# Swapping nanobody residues against the regulatory protein OB1501

The target is the bacterial putative regulatory protein OB1501.

Target sequence: MNLSLINIGFGNVVSANRIISIVSPESAPIKRIITVARDNNKLVDATYGRRTRAVIITDSDHVVLSAVQPETVGQRVISNDEISDE

Starting nanobody, numbered sequentially along its chain: EVQLVESGGRLVRTGGSLRLSCAASGDISNIYDMGWFRQAPGKEREVVAEIRISSGSTWHADFVKGRFTISRDNAKNTVYLQMNSLKPEDTAVYYCAALLKGSDPENYDHWGQGTQVTVSS

The predicted pose of the binder on its target:
């Protein structure tokens, strides 16, 4: 398994290959996902006190909150995959 | 280029109210969020409130929740900060800032010159 990390702001990283989805926190269903993750001690708040912009859902059901824009996180995953095939 | 001009900072008494304004001009089509930050002498700049330009949805830091409200006039490209129940600890230079689409959140891309708010006891 190739361990690849992507930057999600403020010096925090996440394993690119463990990401299932990257979504906006604006809808009620996504807000419920955040609440469930918090209640189950699976919420990772990487926002450094700033507004959440991206909600990153992982294959372990951990939910990672990032202040980085969702499209930017997605582009970093794509770019990381391209680099790893060197 | 984006230009941001703050106004409305002044001296007010503890418990008073004040509304700050930030007019945005120039190439504003690429702005993702606008926000208010503040910096007191000898302290680090801190985020106060943010507004998503596309939706108008707002966010406020816990230390101002219930007292400060960010809002936007869609027609005038102007963002406001309504400040109620002011305390001496709110004394700072208040900055308007804009985060562009695709930019990292650690540093906003454009900043106003700041407006001084002083809260007397």
């Amino acid at each position: 398994m190739n361990l690849s990390l992507i930057n999600i702001g403020f010096g925090n990283v996440v394993s690119a290959n463990r990401i299932i989805s990257i979504v906006s926190p604006e809808s009620a269903p996504i807000k419920r996902i955040i609440t469930v993750a918090r209640d189950n001690n699976k919420l990772v708040d990487a926002t450094y006190g700033r507004r959440t912009r991206a909600v990153i859902i992982t294959d372990s059901d951990h939910v990672v909150l990032s202040a980085v824009q969702p499209e930017t996180v997605g582009q970093r995953v794509i770019s990381n995959d391209e680099i790893s095939d060197e | 280029e984006v230009q941001l001009v703050e106004s409305g900072g002044r001296l007010v008494r503890t418990g008073g109210s004040l509304r700050l304004s930030c007019a945005a001009s120039g190439d504003i089509s690429n702005i993702y969020d606008m926000g208010w930050f503040r910096q007191a002498p000898g302290k680090e700049r801190e985020v106060v409130a943010e507004i998503r330009i596309s939706s108008g949805s707002t966010w406020h830091a816990d230390f101002v929740k219930g007292r400060f409200t960010i809002s936007r006039d869609n027609a005038k490209n102007t963002v406001y900060l309504q400040m109620n129940s002011l305390k001496p600890e709110d004394t700072a230079v208040y900055y308007c800032a804009a985060l562009l689409k695709g930019s990292d959140p650690e540093n906003y891309d454009h900043w106003g010159q700041g407006t001084q708010v002083t809260v007397s006891s």

All structures and binding outcomes here are computed predictions, and none comes from an experiment.

Mutant 1. The starting nanobody receives Trp59 to His in CDR2 and Pro105 to Gly in CDR3, and predicted binding is improved. His59 lies against target Arg50 and Arg51, as tryptophan did. Gly105 gives up proline's packing against target Phe10, Ala67 and Val68, but its backbone now hydrogen-bonds to target Arg53 as well as Arg50. A more flexible loop may settle better, though either swap could be responsible. This mutant becomes the reference, the design on which further swaps are made.

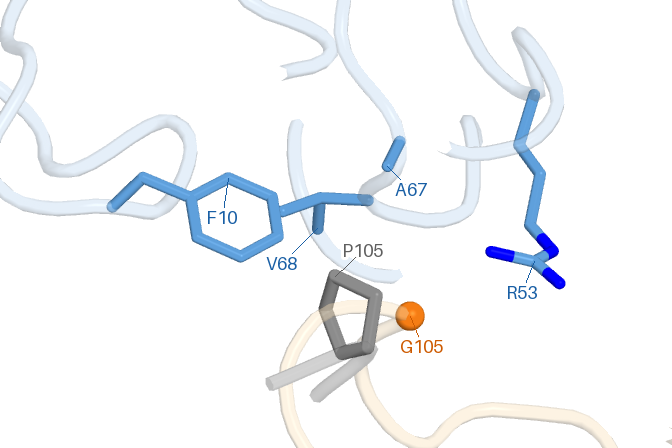
Pro105 to Gly near target Phe10, Arg53, Ala67 and Val68, with the old side chain gray, the new one orange and target residues blue. In every panel, a dashed line is a polar contact in that particular model; the discussion ignores those that don't recur across predictions.

Mutant 2. Tyr32 to Ser and Asp33 to Trp in CDR1, together with Gly105 to Val, are predicted to diminish binding sharply. No reliable complex emerges, so the new contacts are unknown. In the reference, Tyr32 rests on target Gln69, while Asp33 forms a salt bridge with target Arg53 that tryptophan cannot supply.

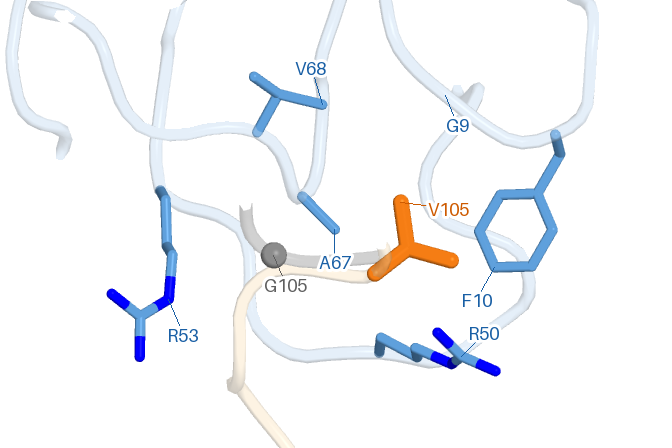
Gly105 to Val near target Phe10, Arg50 and Arg53.

Mutant 3. Leu99 to Glu in CDR3 is disfavored by the calculation. Leucine's packing against target Arg53 gives way to salt bridges with target Arg50 and Arg53 and a hydrogen bond to Gln69. However, binder Gly102, Ser103 and Gly105 lose backbone hydrogen bonds, suggesting that the new charge pairs come at the expense of the loop's fit.

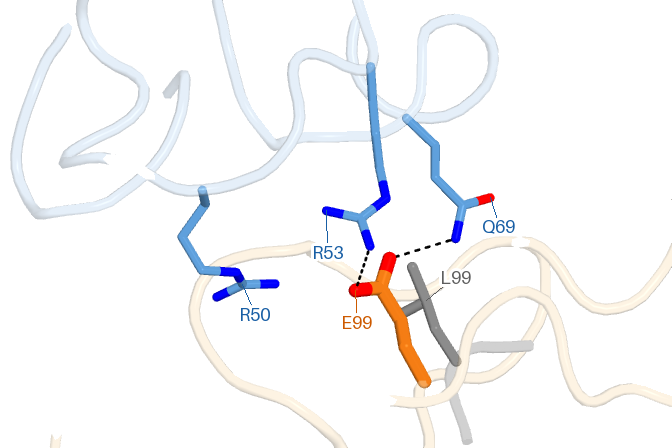
Leu99 to Glu beside target Arg50, Arg53 and Gln69.

Mutant 4. With Tyr32 to Leu and Asp33 to Gln, predicted binding is greatly reduced, and the nanobody cannot be placed with confidence. Neutral glutamine cannot reproduce the salt bridge from Asp33 to target Arg53. That is a plausible cause, although this pair alone does not separate the swaps.

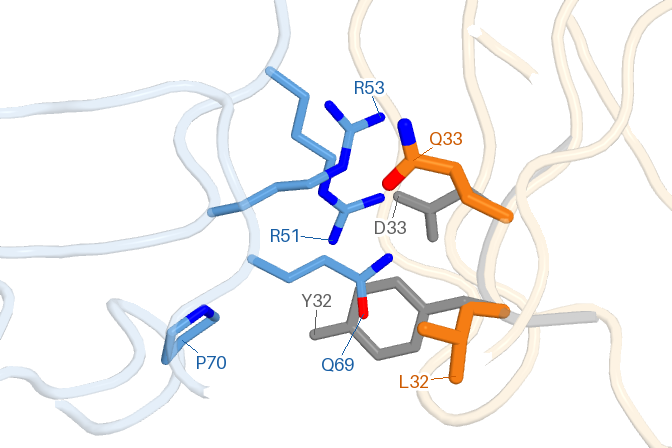
Asp33 to Gln and Tyr32 to Leu, overlaid on the reference pose near target Arg51, Arg53 and Gln69.

Mutant 5. On its own, Gly105 to Gln is expected to hurt binding. Glycine's backbone hydrogen bonds to target Arg50 and Arg53 disappear, and glutamine finds no lasting partner. Binder Ser103 also loses its bond to target Gln69. The loop may need glycine's small size or backbone freedom here.

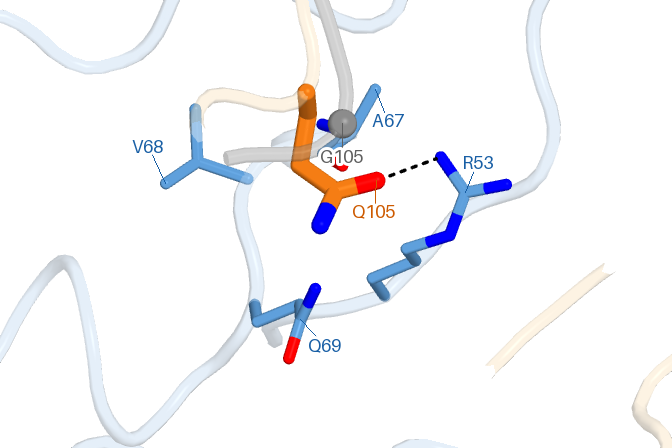
Gly105 to Gln near target Arg53, Val68 and Gln69.

Mutant 6. Combining Asp33 to Ser with Gly105 to Gln is strongly disfavored by the calculation, which yields no dependable binding geometry. Since the glutamine swap alone does less damage, the extra loss points to Asp33, probably through its charge pairing with target Arg53.

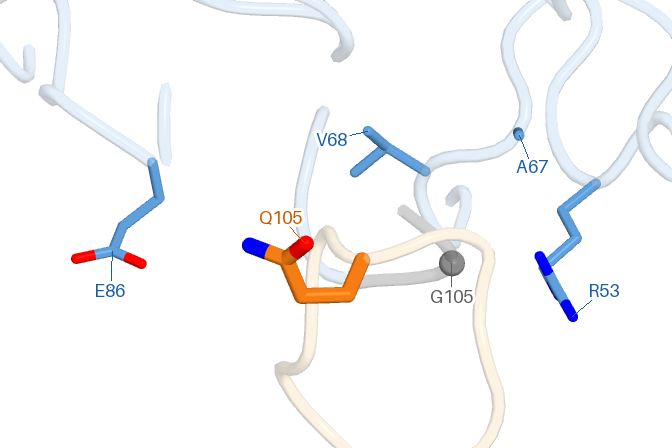
Gly105 to Gln with target Arg53, Ala67 and Val68.

Mutant 7. A CDR3 carrying Leu100 to Gln, Asp104 to Thr and Glu106 to Tyr underperforms in silico. Gln100 keeps the backbone bond to target Gln69. Thr104 replaces a salt bridge to target Arg76 with a backbone hydrogen bond, while Tyr106 reaches target Ala67 but drops the bond to the backbone of target Phe10. Other backbone bonds along the loop also vanish, and no single swap can be blamed.

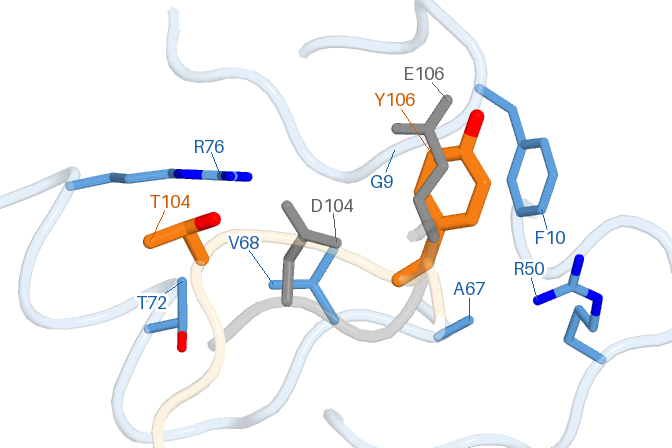
Glu106 to Tyr and Asp104 to Thr near target Phe10, Ala67 and Arg76.

Mutant 8. Tyr32 to Glu plus Glu106 to Asp reduces predicted binding. Glu32 only grazes target Gln69, where the tyrosine ring sat. Asp106 stays against target Gly9 and Phe10 but loses the hydrogen bond to the latter's backbone, perhaps because it is shorter. Adding negative charge is no automatic gain, even against an arginine-rich surface.

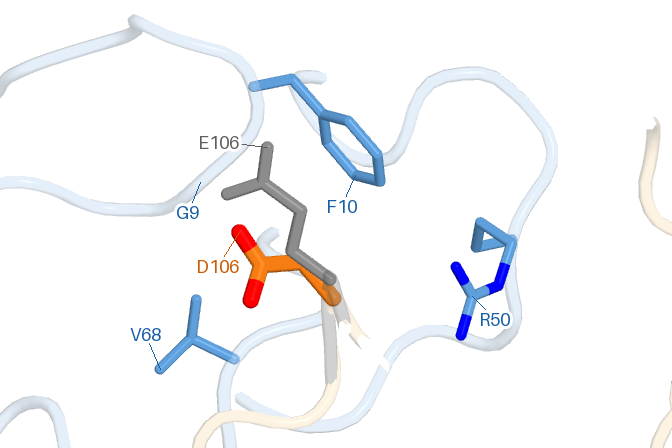
Glu106 to Asp beside target Gly9, Phe10 and Arg50.

Mutant 9. Together, Arg52 to Trp and His59 to Asp in CDR2 and Gly102 to Thr in CDR3 are expected to hurt binding severely. In the reference, Arg52 pairs with target Glu26, His59 covers target Arg50 and Arg51, and the Gly102 backbone bonds to target Gln69 and Thr72. With no trustworthy model of the mutant complex, the cause remains open.

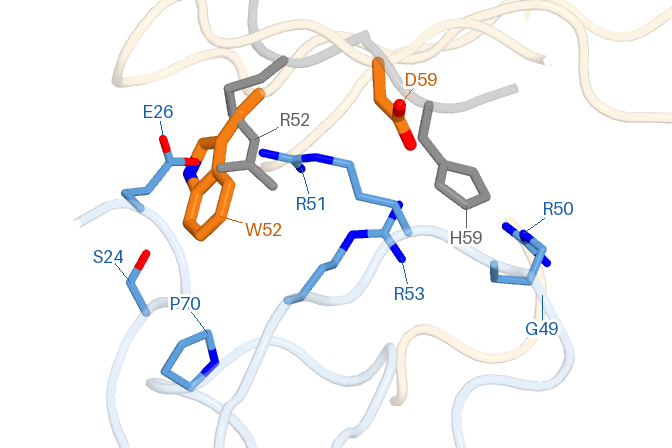
Arg52 to Trp and His59 to Asp near target Glu26, Arg50 and Arg51.

Mutant 10. Tyr32 to Thr, Asp33 to Glu and Ser103 to Gly are predicted to diminish binding. Gly103 preserves serine's backbone bonds, and Glu33 pairs with target Arg51 as well as Arg53. However, Thr32 hardly reaches target Gln69, and binder Arg52 and Ser57 lose bonds to target Glu26 and Arg51, respectively. Lost packing or a shift caused by the longer acid could outweigh the added salt bridge.

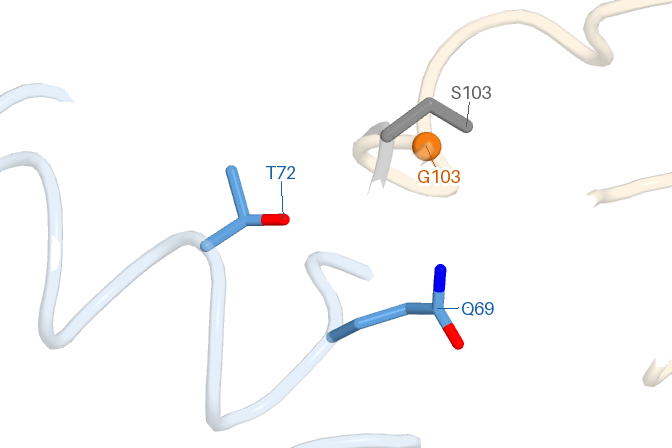
Ser103 to Gly beside target Gln69 and Thr72.

Mutant 11. Tyr32 to Leu alone leaves predicted binding essentially unchanged. Leucine takes over the packing against target Gln69, which seems to suffice even though binder Arg52 and Gly102 lose polar contacts. The swap is not kept, but it implicates Asp33 to Gln in the large loss of mutant 4.

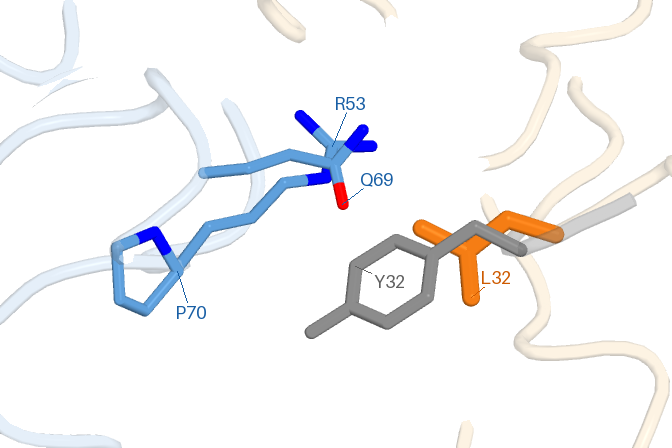
Tyr32 to Leu near target Arg53, Gln69 and Pro70.

Mutant 12. With Tyr32 to Trp, Glu50 to Gln in CDR2 and Tyr108 to Asp in CDR3, the nanobody underperforms badly in silico and finds no convincing position on the target. In the reference, binder Glu50 and Tyr108 hold target Arg53 by a salt bridge and a hydrogen bond, respectively. Disturbing that arginine's partners may again be the cause.

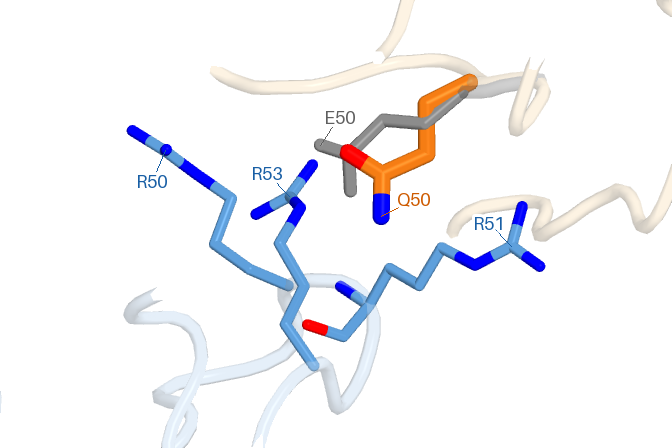
Glu50 to Gln, overlaid on the reference pose near target Arg50, Arg51 and Arg53.

Mutant 13. Arg52 to Asn is predicted to boost binding. The arginine formed a salt bridge with target Glu26, but also put a positive charge close to target Arg51 and Arg53. Neutral asparagine still rests against target Arg51, which now pairs with binder Asp33. Relief from repulsion seems worth more than the lost bridge and the lost hydrogen bonds from binder Ser57 to target Arg51. This mutant becomes the reference.

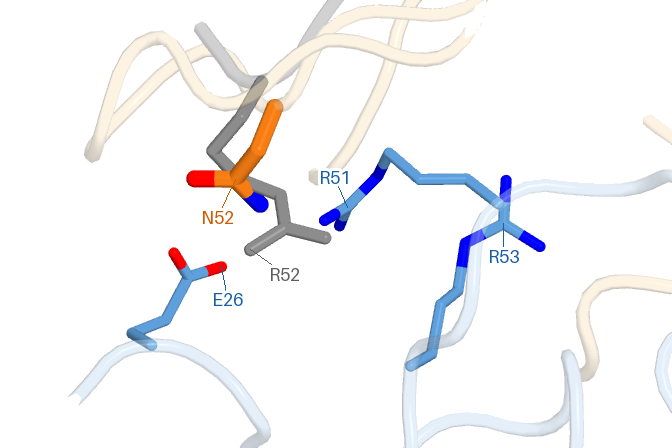
Arg52 to Asn among target Glu26, Arg51 and Arg53.

Mutant 14. The calculation disfavors Tyr32 to Asp paired with Leu99 to Ile. Asp32 hydrogen-bonds to target Gln69 but lacks tyrosine's packing there and against target Arg53. Ile99 only brushes that arginine, which leucine lay against, and binder Asp104 loses its salt bridge to target Arg76. Close packing around target Arg53 appears to matter alongside charge.

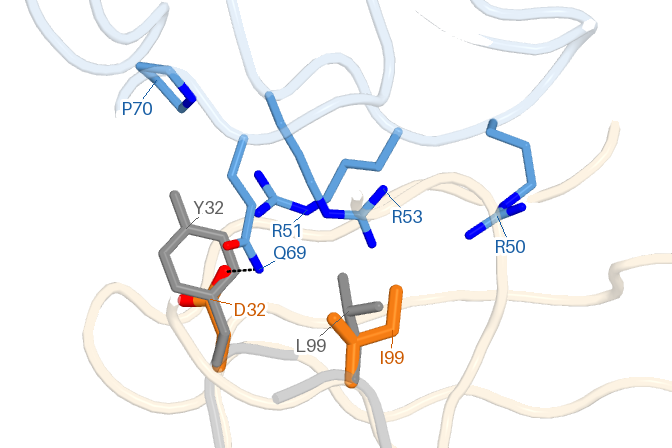
Tyr32 to Asp and Leu99 to Ile near target Arg50, Arg53 and Gln69.

Mutant 15. After Glu50 to Gln and the CDR3 swap Lys101 to Asn, predicted binding is much reduced. Gln50 offers target Arg53 a hydrogen bond in place of a salt bridge and no longer bonds to the backbone of target Arg51. Binder position 101 scarcely meets the target with either side chain, so the missing acid is the likelier cause.

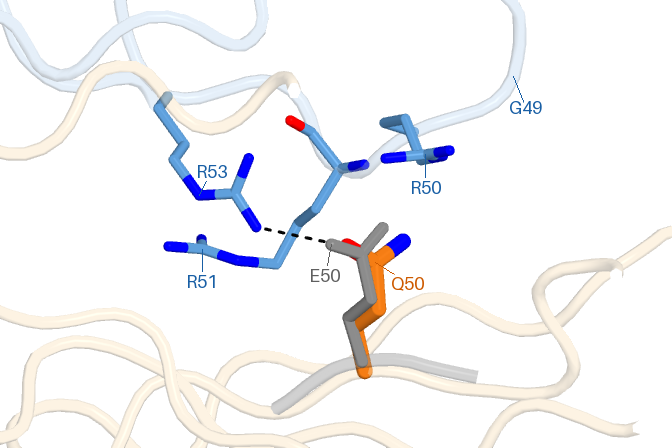
Glu50 to Gln beside target Arg50, Arg51 and Arg53.

Mutant 16. Ser57 to Trp in CDR2, again with Lys101 to Asn, is expected to hurt binding. Serine's hydrogen bond to target Glu26 is exchanged for ring contacts with target Pro25, Glu26 and Lys31, a largely charged patch that may suit a bulky aromatic poorly. Asn101 stays peripheral, and the milder loss here supports Glu50 to Gln as the main problem in mutant 15.

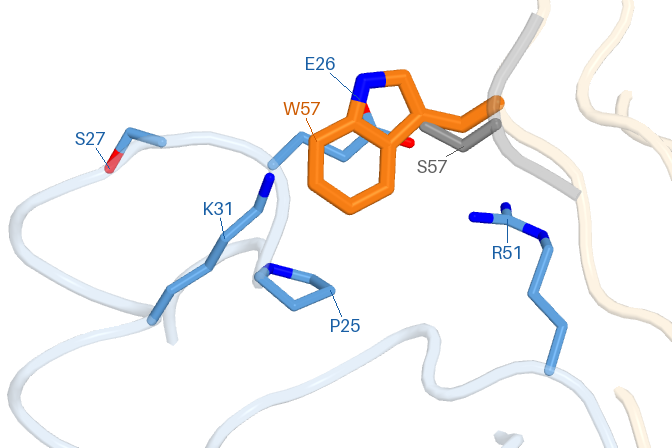
Ser57 to Trp near target Pro25, Glu26 and Lys31.

Mutant 17. The combination of Asn52 to His, Ser57 to Asp and Glu106 to Leu outperforms the reference in silico. His52 adds a hydrogen bond to target Arg51 and contact with target Glu26. Asp57 forms salt bridges with target Lys31 and Arg51, which may offset its closeness to the like-charged Glu26. Leu106 loses glutamate's bond to the backbone of target Phe10 but lays a nonpolar side chain against that residue and target Ala67. The credit cannot be divided, and all three swaps enter the new reference.

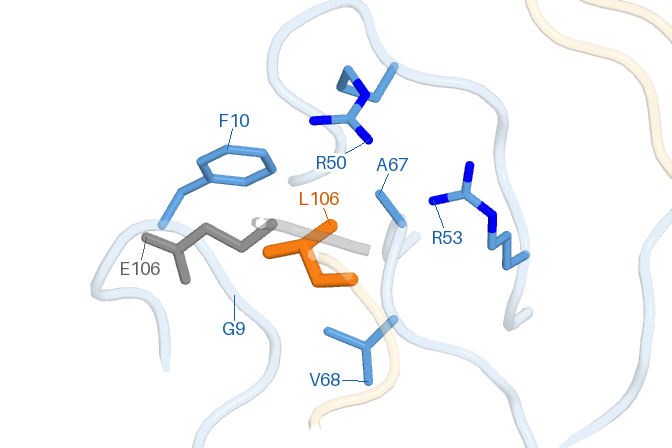
Glu106 to Leu near target Phe10, Arg50 and Ala67.

Mutant 18. Asp33 to Glu with Asp57 to Tyr is predicted to diminish binding greatly. Glu33 retains the salt bridges to target Arg51 and Arg53. Tyr57 touches target Lys31 and Arg51 without pairing with their charges, and binder His52 loses its hydrogen bond to target Arg51. Removing the acid at 57 probably matters, though the longer Glu33, also present in mutant 10, may contribute.

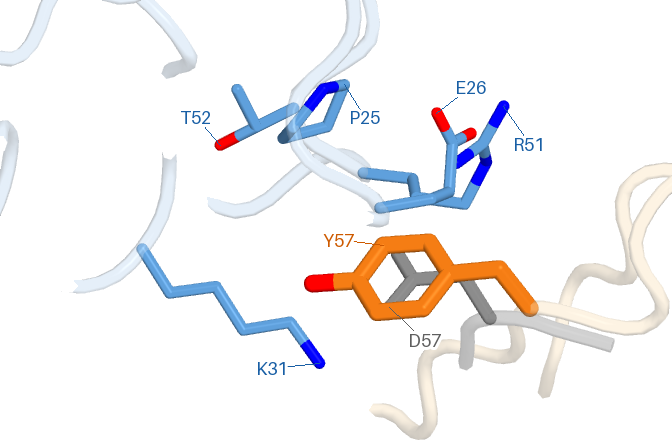
Asp57 to Tyr among target Glu26, Lys31 and Arg51.

Mutant 19. With Ile51 to Asp and Thr58 to Asp in CDR2, predicted binding stays about level. The original residues only skim target Arg51. Asp58 does the same and Asp51 makes no persistent contact, suggesting that an added acid needs a partner within reach to help. Neither swap is kept.

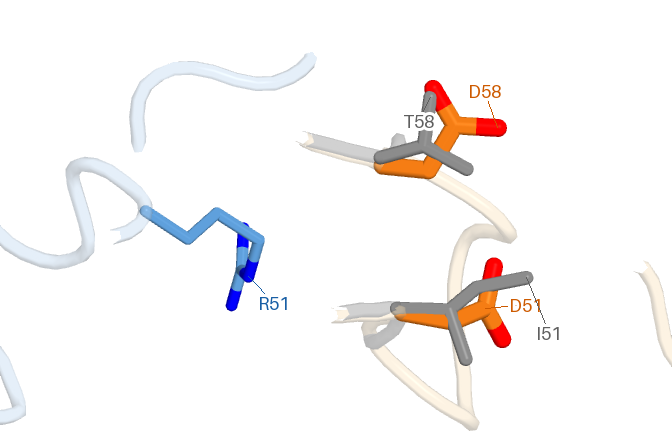
Thr58 to Asp and Ile51 to Asp near target Arg51.

The best design overall is mutant 17, which differs from the start by Arg52 to His, Ser57 to Asp, Trp59 to His, Pro105 to Gly and Glu106 to Leu. Its predicted binding is greatly improved over the starting nanobody, and its interface is modelled with confidence.

Final sequence: EVQLVESGGRLVRTGGSLRLSCAASGDISNIYDMGWFRQAPGKEREVVAEIHISSGDTHHADFVKGRFTISRDNAKNTVYLQMNSLKPEDTAVYYCAALLKGSDGLNYDHWGQGTQVTVSS

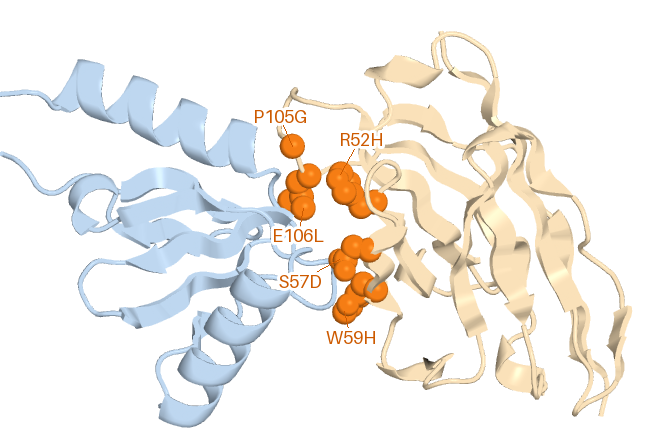
The whole final complex, with the target pale blue, the binder pale orange and side chains that differ from the start as orange spheres.

Against this target, the predictions favor well-placed acids facing the basic patch of Arg50, Arg51 and Arg53. Binder Asp33 and Glu50 appear central, since every mutant that removes either charge fares far worse. Binder Asp57 extends the pairing to target Lys31. Around these acids, the favored binder has Leu99 and Tyr108 against target Arg53, a sizeable packing residue such as tyrosine or leucine at 32, histidine at 59, and asparagine or histidine at 52. In CDR3, the backbone at 100, 102 and 105 holds target Gln69, with glycine preferred at 105, while Leu106 covers the target's nonpolar Phe10 and Ala67.

The predictions argue against arginine at binder position 52, a larger residue at 105 and an acid at 99, despite the salt bridges that acid makes. On the weaker evidence of combined swaps, they also discourage bulky aromatics at 57, a longer acid at 33, and small or acidic residues at 32.